The target is trigger factor from Silicimonas.

Target sequence: MAGLSSLWALNGEWHLSRRIVHGDGSTATLEGKAVFARSGPRLIQDETGILTLDGSELEATQRYVWERAGPLLQVYFSDMRPFHAIPLNVVAPEAVHLCAPDRYEVAYDFENWPFWRSVWRVEGPRKDYVMTTTYDQSGREP

Starting minibinder: MRFESRYFIVEVDEEEIEVTLKPGFNEEGFEELFEFLAGQGISPKRVEQIIRLLRKAADYLGGIRVKFPAHE

Predicted complex (target, then binder):
């Protein structure tokens, strides 16, 4: 796979597995699904799952919005403020989102499509974590 | 009950506390959320636990909705 050739390659339902490792050694995990659904020129990413941390299991959901802008896929928060962007046709694109005083860096990996991964590294005065998320196409049998 | 502020939406009933952190949520938002939940009669221990869990629920900059049982 030479990277995403189209925004629509993401369309559909994905099994989501996430692990978050904080600088203090504490961890959290999320098991669930990500649904990327088309809405006009946009692709709405809805993630839902069970967040496990400190012995608790909690239902959690998040939303992001994707839209193509020329050679880029733009990613927005649910209120349409810009988050980051990645190029089409790059197998392992990277991006940075700066929200002073915090720095968010992401690395995607599409090499083993339809398995794909994102790794967020987040650093700031009160934030220090690495978040690894793997996505696998729903409909795969265990 | 549903309450909405600049930073969050909280829905509370007898069984669940559902917290939606809005995109752009920050430390001021945590202070406001604490005061709100405490004012709803939720035990101080439970409020502290909810705040700790939200702080560890990864990327809340982009917003997140989390459901908590009303009681431990």
């Amino acid at each position: 796979m030479a990277g995403l050739s189209s925004l629509w390659a993401l369309n559909g339902e994905w099994h989501l597995s996430r692990r978050i490792v904080h600088g203090d050694g504490s961890t959290a995990t999320l098991e669930g699904k990500a649904v990327f659904a088309r809405s006009g020129p946009r692709l709405i990413q809805d993630e839902t799952g069970i967040l496990t941390l400190d012995g608790s299991e909690l239902e959690a959901t998040q939303r992001y919005v994707w839209e193509r802008a020329g050679p880029l896929l733009q990613v927005y928060f649910s209120d349409m403020r810009p988050f980051h962007a990645i190029p089409l046709n790059v197998v392992a694109p990277e991006a940075v989102h700066l929200c002073a005083p915090d720095r968010y860096e992401v690395a995607y990996d599409f090499e083993n499509w339809p398995f794909w991964r994102s790794v967020w590294r987040v650093e700031g005065p009160r934030k220090d974590y690495v978040m690894t998320t793997t996505y696998d196409q729903s409909g795969r049998e265990p | 009950m549903r309450f909405e502020s600049r930073y969050f939406i909280v829905e509370v009933d007898e069984e669940e506390i559902e917290v939606t952190l809005k995109p752009g949520f920050n430390e001021e938002g945590f202070e406001e959320l604490f005061e709100f939940l405490a004012g709803q009669g939720i035990s101080p221990k439970r409020v502290e636990q909810i705040i700790r869990l939200l702080r560890k629920a990864a990327d809340y900059l982009g917003g997140i909705r989390v459901k908590f049982p009303a009681h431990e």

All structures and binding effects here are computed predictions, not measurements.

## Candidate 1: Ile64→Glu, Arg65→Glu

In the binder's fourth strand, Ile64 rests against target Gln62, and Arg65 pairs backbones with target Thr61. With both mutations, the complex is predicted to form about as readily, so the starting design remains the current lead. Glu64 adds hydrogen bonds to target Ser78 and the Thr61 backbone, but any benefit may be offset by the charge reversal at 65.

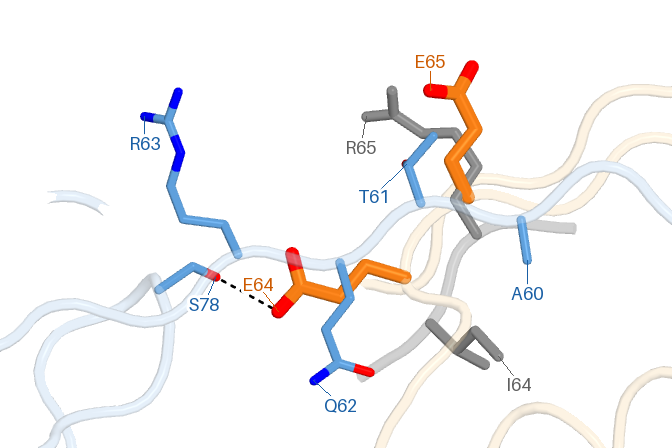
Ile64→Glu and Arg65→Glu near target Thr61, Gln62 and Ser78, with old side chains gray, new ones orange and target residues blue. Dashes in these pictures mark polar contacts in a single prediction; only those that persist from model to model count as bonds in the text.

## Candidate 2: Gly63→Leu, Ile64→Glu

Binder loop residue Gly63 makes a backbone hydrogen bond to target Gln62, which Ile64 also touches. In this model, the pair appears to leave the binder far better at binding, making this the current lead. Leu63 settles against target Ala60, Glu64 repeats its hydrogen bonds, and binder Leu61 gains a backbone bond to target Tyr129. Leucine may steady the loop, though keeping Arg65 could also explain the difference from candidate 1.

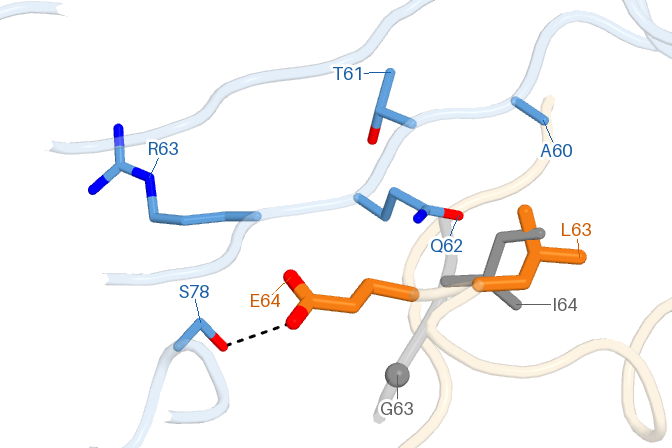
Gly63→Leu and Ile64→Glu beside target Ala60, Thr61, Gln62 and Ser78.

## Candidate 3: Arg65→Glu, Lys67→Arg

Binder Arg65 and Lys67 pair backbones with target Thr61 and Glu59, respectively. Binding-wise, the variant is predicted to be severely impaired. The pairing survives, and Arg67 even forms a salt bridge with Glu59. However, binder Glu16 now lies near that same carboxylate, so repulsion may contribute to the loss.

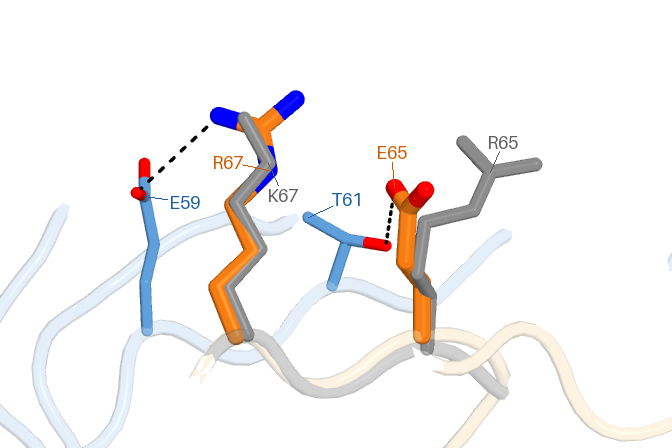
Arg65→Glu and Lys67→Arg with target Glu59 and Thr61.

## Candidate 4: Leu61→Trp, Glu64→Asp

Binder Leu61 sits among target Phe83, Tyr104 and Trp120, while Glu64 reaches target Ser78. If the binder takes these mutations, the complex is expected to form far less readily. Trp61 leaves the aromatic pocket and only grazes target Tyr129, and Asp64 trades Ser78 for the target's Arg63 backbone. Tryptophan is probably too bulky, and aspartate may be too short.

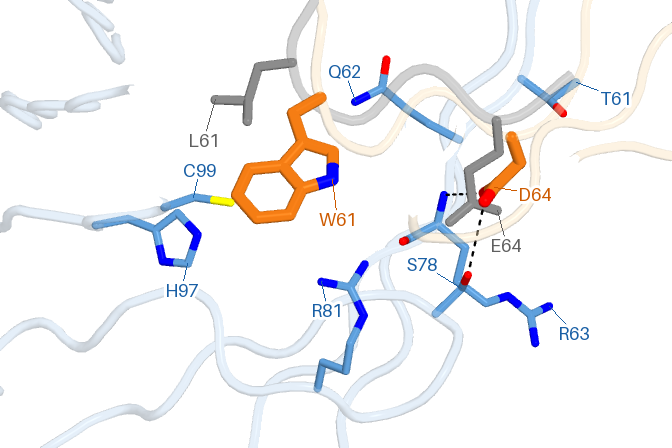
Leu61→Trp and Glu64→Asp with target Thr61, Arg63, Ser78 and Arg81.

## Candidate 5: Arg52→Val, Lys67→Arg

Arg52, in the binder's second helix, has no stable target contact, while Lys67 lies along target Glu59. These mutations appear to leave the modelled binder worse at binding. Val52 stays unengaged and Arg67 gains a salt bridge to Glu59, but binder Tyr60 loses touch with target Leu53. The contacts offer no clear explanation.

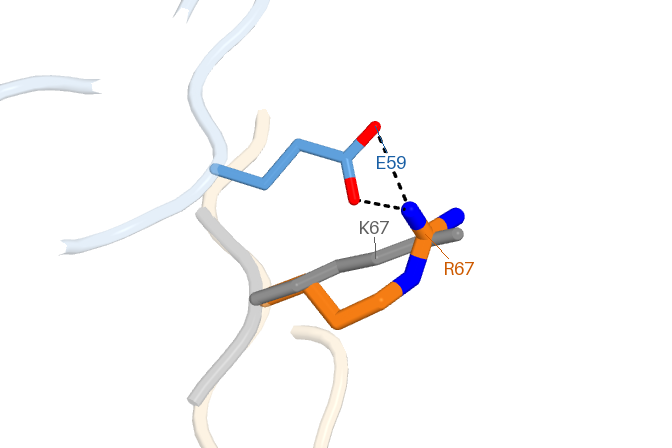
Lys67→Arg next to target Glu59.

## Candidate 6: Leu61→Arg, Lys67→Gly

Binder Leu61 occupies the aromatic pocket, and Lys67 leans on target Glu59. Predicted binding is impaired. Arg61 keeps the pocket contacts and hydrogen-bonds to target Tyr64, but brings its positive charge near target Arg18. Gly67 retains only the backbone pairing. Both repulsion and a floppier strand are plausible costs.

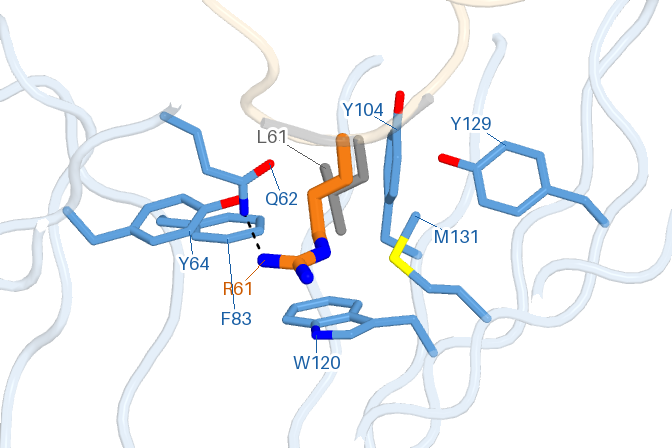
Leu61→Arg among target Tyr64, Phe83, Tyr104 and Trp120.

## Candidate 7: Leu63→Gln, Pro69→Thr

Binder Leu63 covers target Ala60, and Pro69, in the fourth strand, just brushes target Glu57. The mutated complex is predicted to form far less readily. Neither new residue holds a contact, and binder Tyr60 loses its hydrogen bond to target His22 and its contact with target Leu51. This suggests that the loop as a whole sits less well.

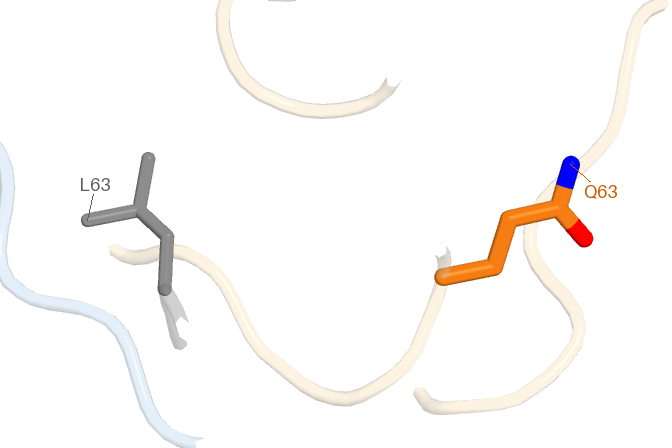
Leu63→Gln, with the old binder overlaid on the new pose and no target residue near enough to draw.

## Candidate 8: Leu61→Phe, Phe68→Gln

Binder Leu61 sits in the aromatic pocket, and strand residue Phe68 lies on target Leu58. In this model, the binder comes out worse at binding. Phe61 reaches further, adding target Val122 and Met131, while Gln68 still touches Leu58. A polar amide is probably a poorer partner for leucine, although crowding at 61 could also matter.

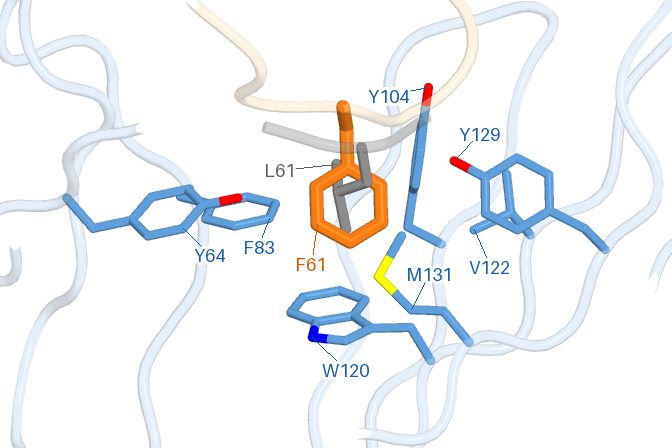
Leu61→Phe among target Phe83, Tyr104, Trp120, Val122 and Met131.

## Candidate 9: Tyr60→Gln, Gly62→Leu

In the binder loop, Tyr60 spans target Ile20, His22, Ala28, Leu51, Leu53 and Tyr129, while Gly62 skims target Thr61, Gln62 and Tyr64. Computed binding is severely impaired. Gln60 keeps only Ile20. Leu62 finds new contacts, including target Tyr64 and Phe83, but these apparently cannot replace the ring's broad coverage, and losing glycine may itself strain the loop.

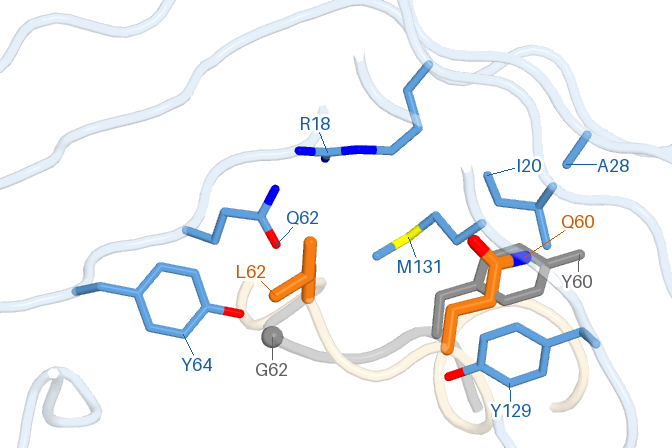
Tyr60→Gln and Gly62→Leu with target Arg18, Ile20, Tyr64 and Tyr129.

## Candidate 10: Gly62→Asn, Lys67→Tyr

Binder Gly62 makes only glancing contact, and Lys67 pairs with target Glu59. With these mutations, the complex is expected to form far less readily. Asn62 touches target Phe77 and Tyr67 preserves the pairing, but binder Glu16 approaches Glu59. The loop may need glycine's flexibility, and removing lysine may leave the neighboring acids uncompensated.

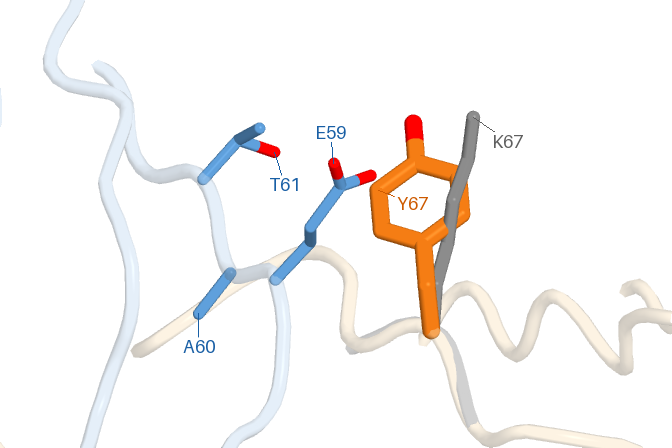
Lys67→Tyr alongside target Glu59, Ala60 and Thr61.

## Candidate 11: Asp59→Ser, Leu61→Pro

Asp59 ends the binder's second helix, touching target Lys127 and bonding to target Tyr129, while Leu61 occupies the pocket. The pair appears to leave the modelled binder better at binding, and this becomes the current lead.

Ser59 keeps the same contacts. Pro61 still meets target Phe83 and Tyr104, but its backbone hydrogen bonding switches from Tyr129 to target Gln62 and Tyr64. Binder Gly62 now pairs with the target's Arg63 backbone, while Leu63 eases off target Ala60. Proline may shape the loop to extend the strand pairing, though neither mutation is tested alone.

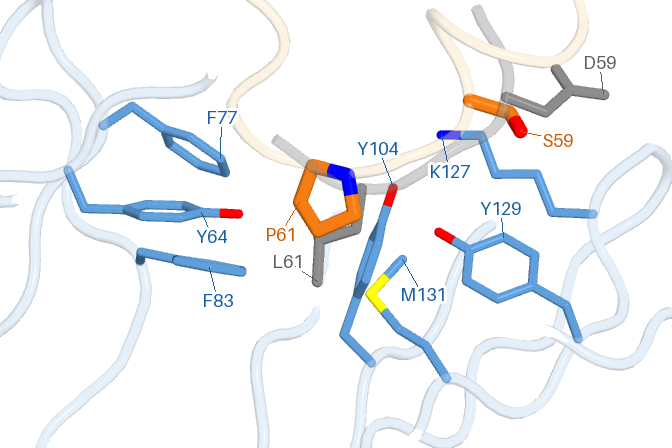
Asp59→Ser and Leu61→Pro with target Tyr64, Phe83, Tyr104 and Lys127.

## Candidate 12: Phe34→Leu, Pro61→Val

Phe34, in the binder's first helix, has no lasting target contact, and Pro61 touches target Phe83 and Tyr104. Binding-wise, the prediction is essentially unchanged, so the current lead stays. Leu34 remains unengaged. Val61 adds target Trp120 and Met131, but binder Gly62 loses its backbone pairing, so the effects may cancel.

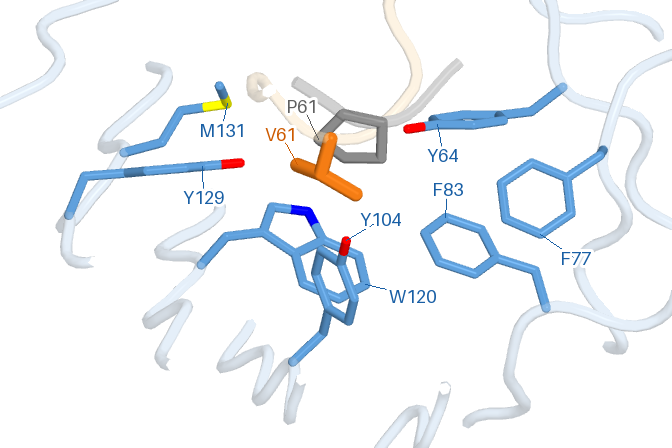
Pro61→Val among target Phe83, Tyr104, Trp120 and Met131.

## Candidate 13: Pro23→Leu, Arg65→Ile

Binder loop residue Pro23 rests on target Asp79, and Arg65 pairs with target Thr61. After both mutations, the complex is predicted to form less readily. Leu23 and Ile65 keep those same interactions, so the contacts do not explain the drop.

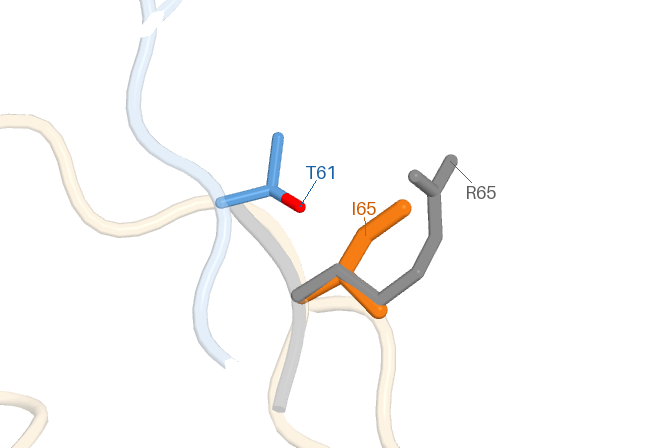
Arg65→Ile opposite target Thr61.

## Candidate 14: Tyr60→His, Glu64→Arg

Binder Tyr60 covers a largely hydrophobic patch and hydrogen-bonds to target His22, while Glu64 bonds to target Ser78 and touches target Arg63. In this model, the binder ends up far worse at binding. His60 retains only target Ile20 and Tyr129. Arg64 loses Ser78 and puts a positive charge beside Arg63. Lost packing and repulsion probably both contribute.

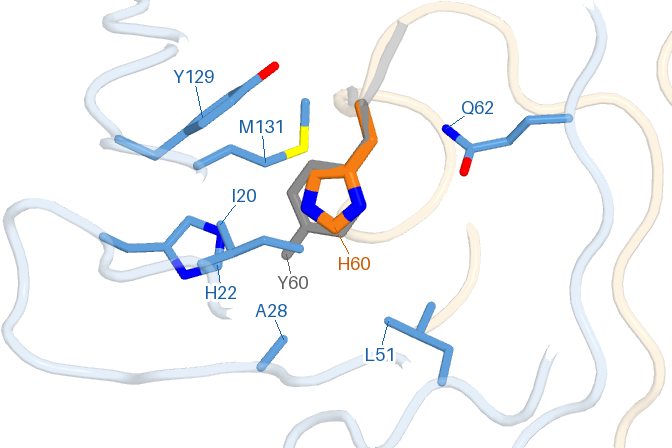
Tyr60→His with target Ile20, His22, Leu51 and Tyr129.

## Candidate 15: Gln40→Val, Pro61→Val

Gln40, in the binder's first helix, makes no consistent target contact, while Pro61 sits at the pocket. Predicted binding is about the same, and neither mutation is kept. Val40 finds no partner, and Val61 again gains pocket contacts as binder Gly62 loses its pairing. The repeat suggests that valine and proline are comparable options here.

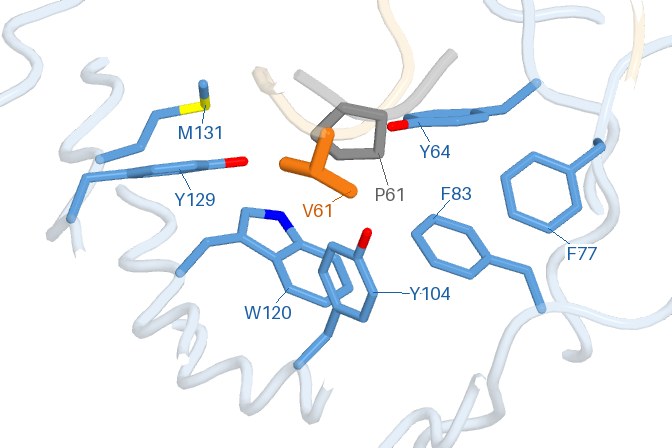
Pro61→Val with target Phe83, Tyr104, Trp120 and Tyr129.

## Candidate 16: Leu63→Tyr, Arg65→Lys

Binder Leu63 now only brushes target Ala60, Thr61 and Gln62, and Arg65 pairs with Thr61. With these mutations, the complex is expected to form less readily. Tyr63 hydrogen-bonds to target Arg18 and leans on Gln62, but binder Gly62 loses its pairing and Tyr60 loses target Leu51. The larger ring may displace the loop.

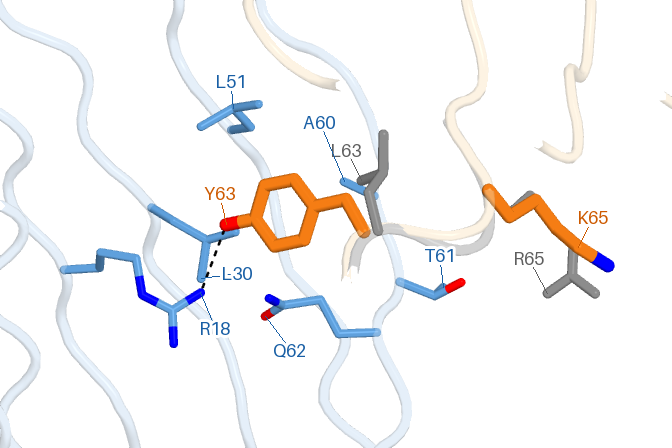
Leu63→Tyr and Arg65→Lys near target Arg18, Thr61 and Gln62.

## Candidate 17: Leu63→Phe, Lys67→Arg

Binder Leu63 touches the target lightly, and in the current lead Lys67 already has a salt bridge to target Glu59. The pair appears to leave the modelled binder worse at binding. Both replacements reproduce the old contacts. Binder Glu64 slips off target Gln62, but that offers only a weak explanation.

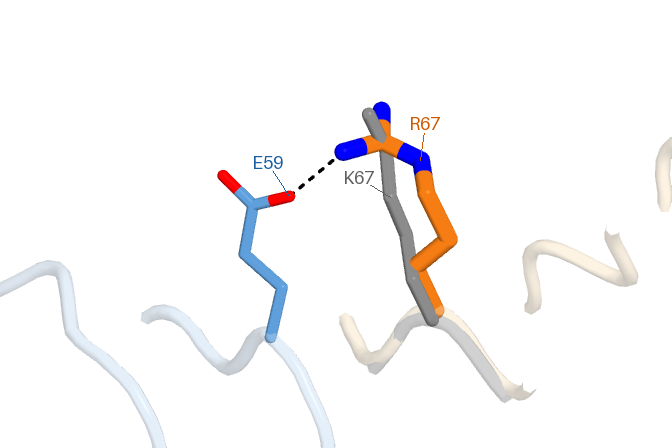
Lys67→Arg beside target Glu59.

## Candidate 18: Lys56→Leu, Arg65→Leu

From the binder's second helix, Lys56 touches target His22 and Leu53, hydrogen-bonds to target Ser26 and forms a salt bridge with target Asp54. Arg65 pairs with target Thr61. Binding-wise, the variant is predicted to be impaired. Leu65 keeps the pairing, but Leu56 holds only target Leu53. Losing lysine's charged tip is a likely cost, although the mutation at 65 may contribute.

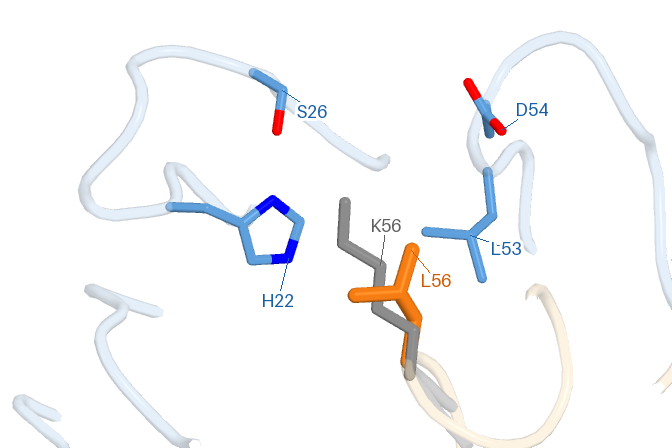
Lys56→Leu with target His22, Ser26, Leu53 and Asp54.

## Candidate 19: Glu64→Asp, Arg65→Lys

Both binder residues pair with target Thr61, and Glu64 also contacts target Gln62, Arg63 and Ser78. With both replaced, the complex is predicted to form less readily. The pairing persists, but Asp64 loses the other contacts, and binder Lys67 loses its salt bridge. Since both charges are conserved, side-chain reach or shape probably matters.

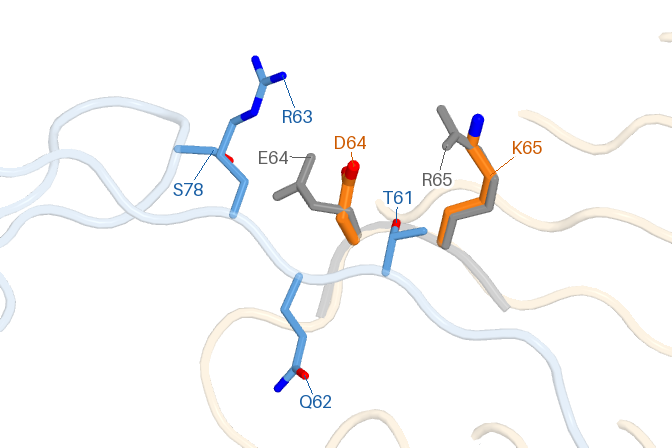
Glu64→Asp and Arg65→Lys with target Thr61, Gln62, Arg63 and Ser78.

## What the predictions favor

The best design is candidate 11, which carries Asp59→Ser, Leu61→Pro, Gly63→Leu and Ile64→Glu and is predicted to bind far better than the start.

Final sequence: MRFESRYFIVEVDEEEIEVTLKPGFNEEGFEELFEFLAGQGISPKRVEQIIRLLRKAASYPGLERVKFPAHE

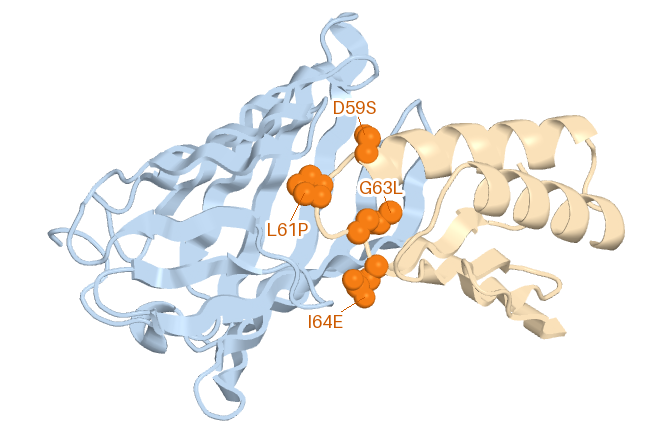
The final complex, with the target pale blue, the binder pale orange and side chains that differ from the start as orange spheres.

The predictions favor a binder strand, residues 64 to 68, paired with the target backbone at Glu59 and Thr61. Along it, they prefer glutamate at 64, long enough to reach target Ser78, and hydrophobic residues at 66 and 68 over target Leu58. Binder Arg65 and Lys67 look worth keeping, since no candidate replacing either improves.

In the preceding loop, they favor tyrosine at 60 across the patch around target Ile20 and His22, a compact nonpolar residue such as proline or valine at 61 against target Phe83 and Tyr104, glycine at 62 and leucine at 63. On the helix, binder Lys56 supplies a positive charge for target Asp54.

They disfavor smaller polar residues at binder position 60, bulky or charged ones at 61, aromatics or glutamine at 63, and aspartate or arginine at 64. Because the mutations come in pairs, these single-position preferences are inferences. Extra contacts alone are a poor guide, so avoid adding them at the expense of Tyr60's packing or the strand pairing.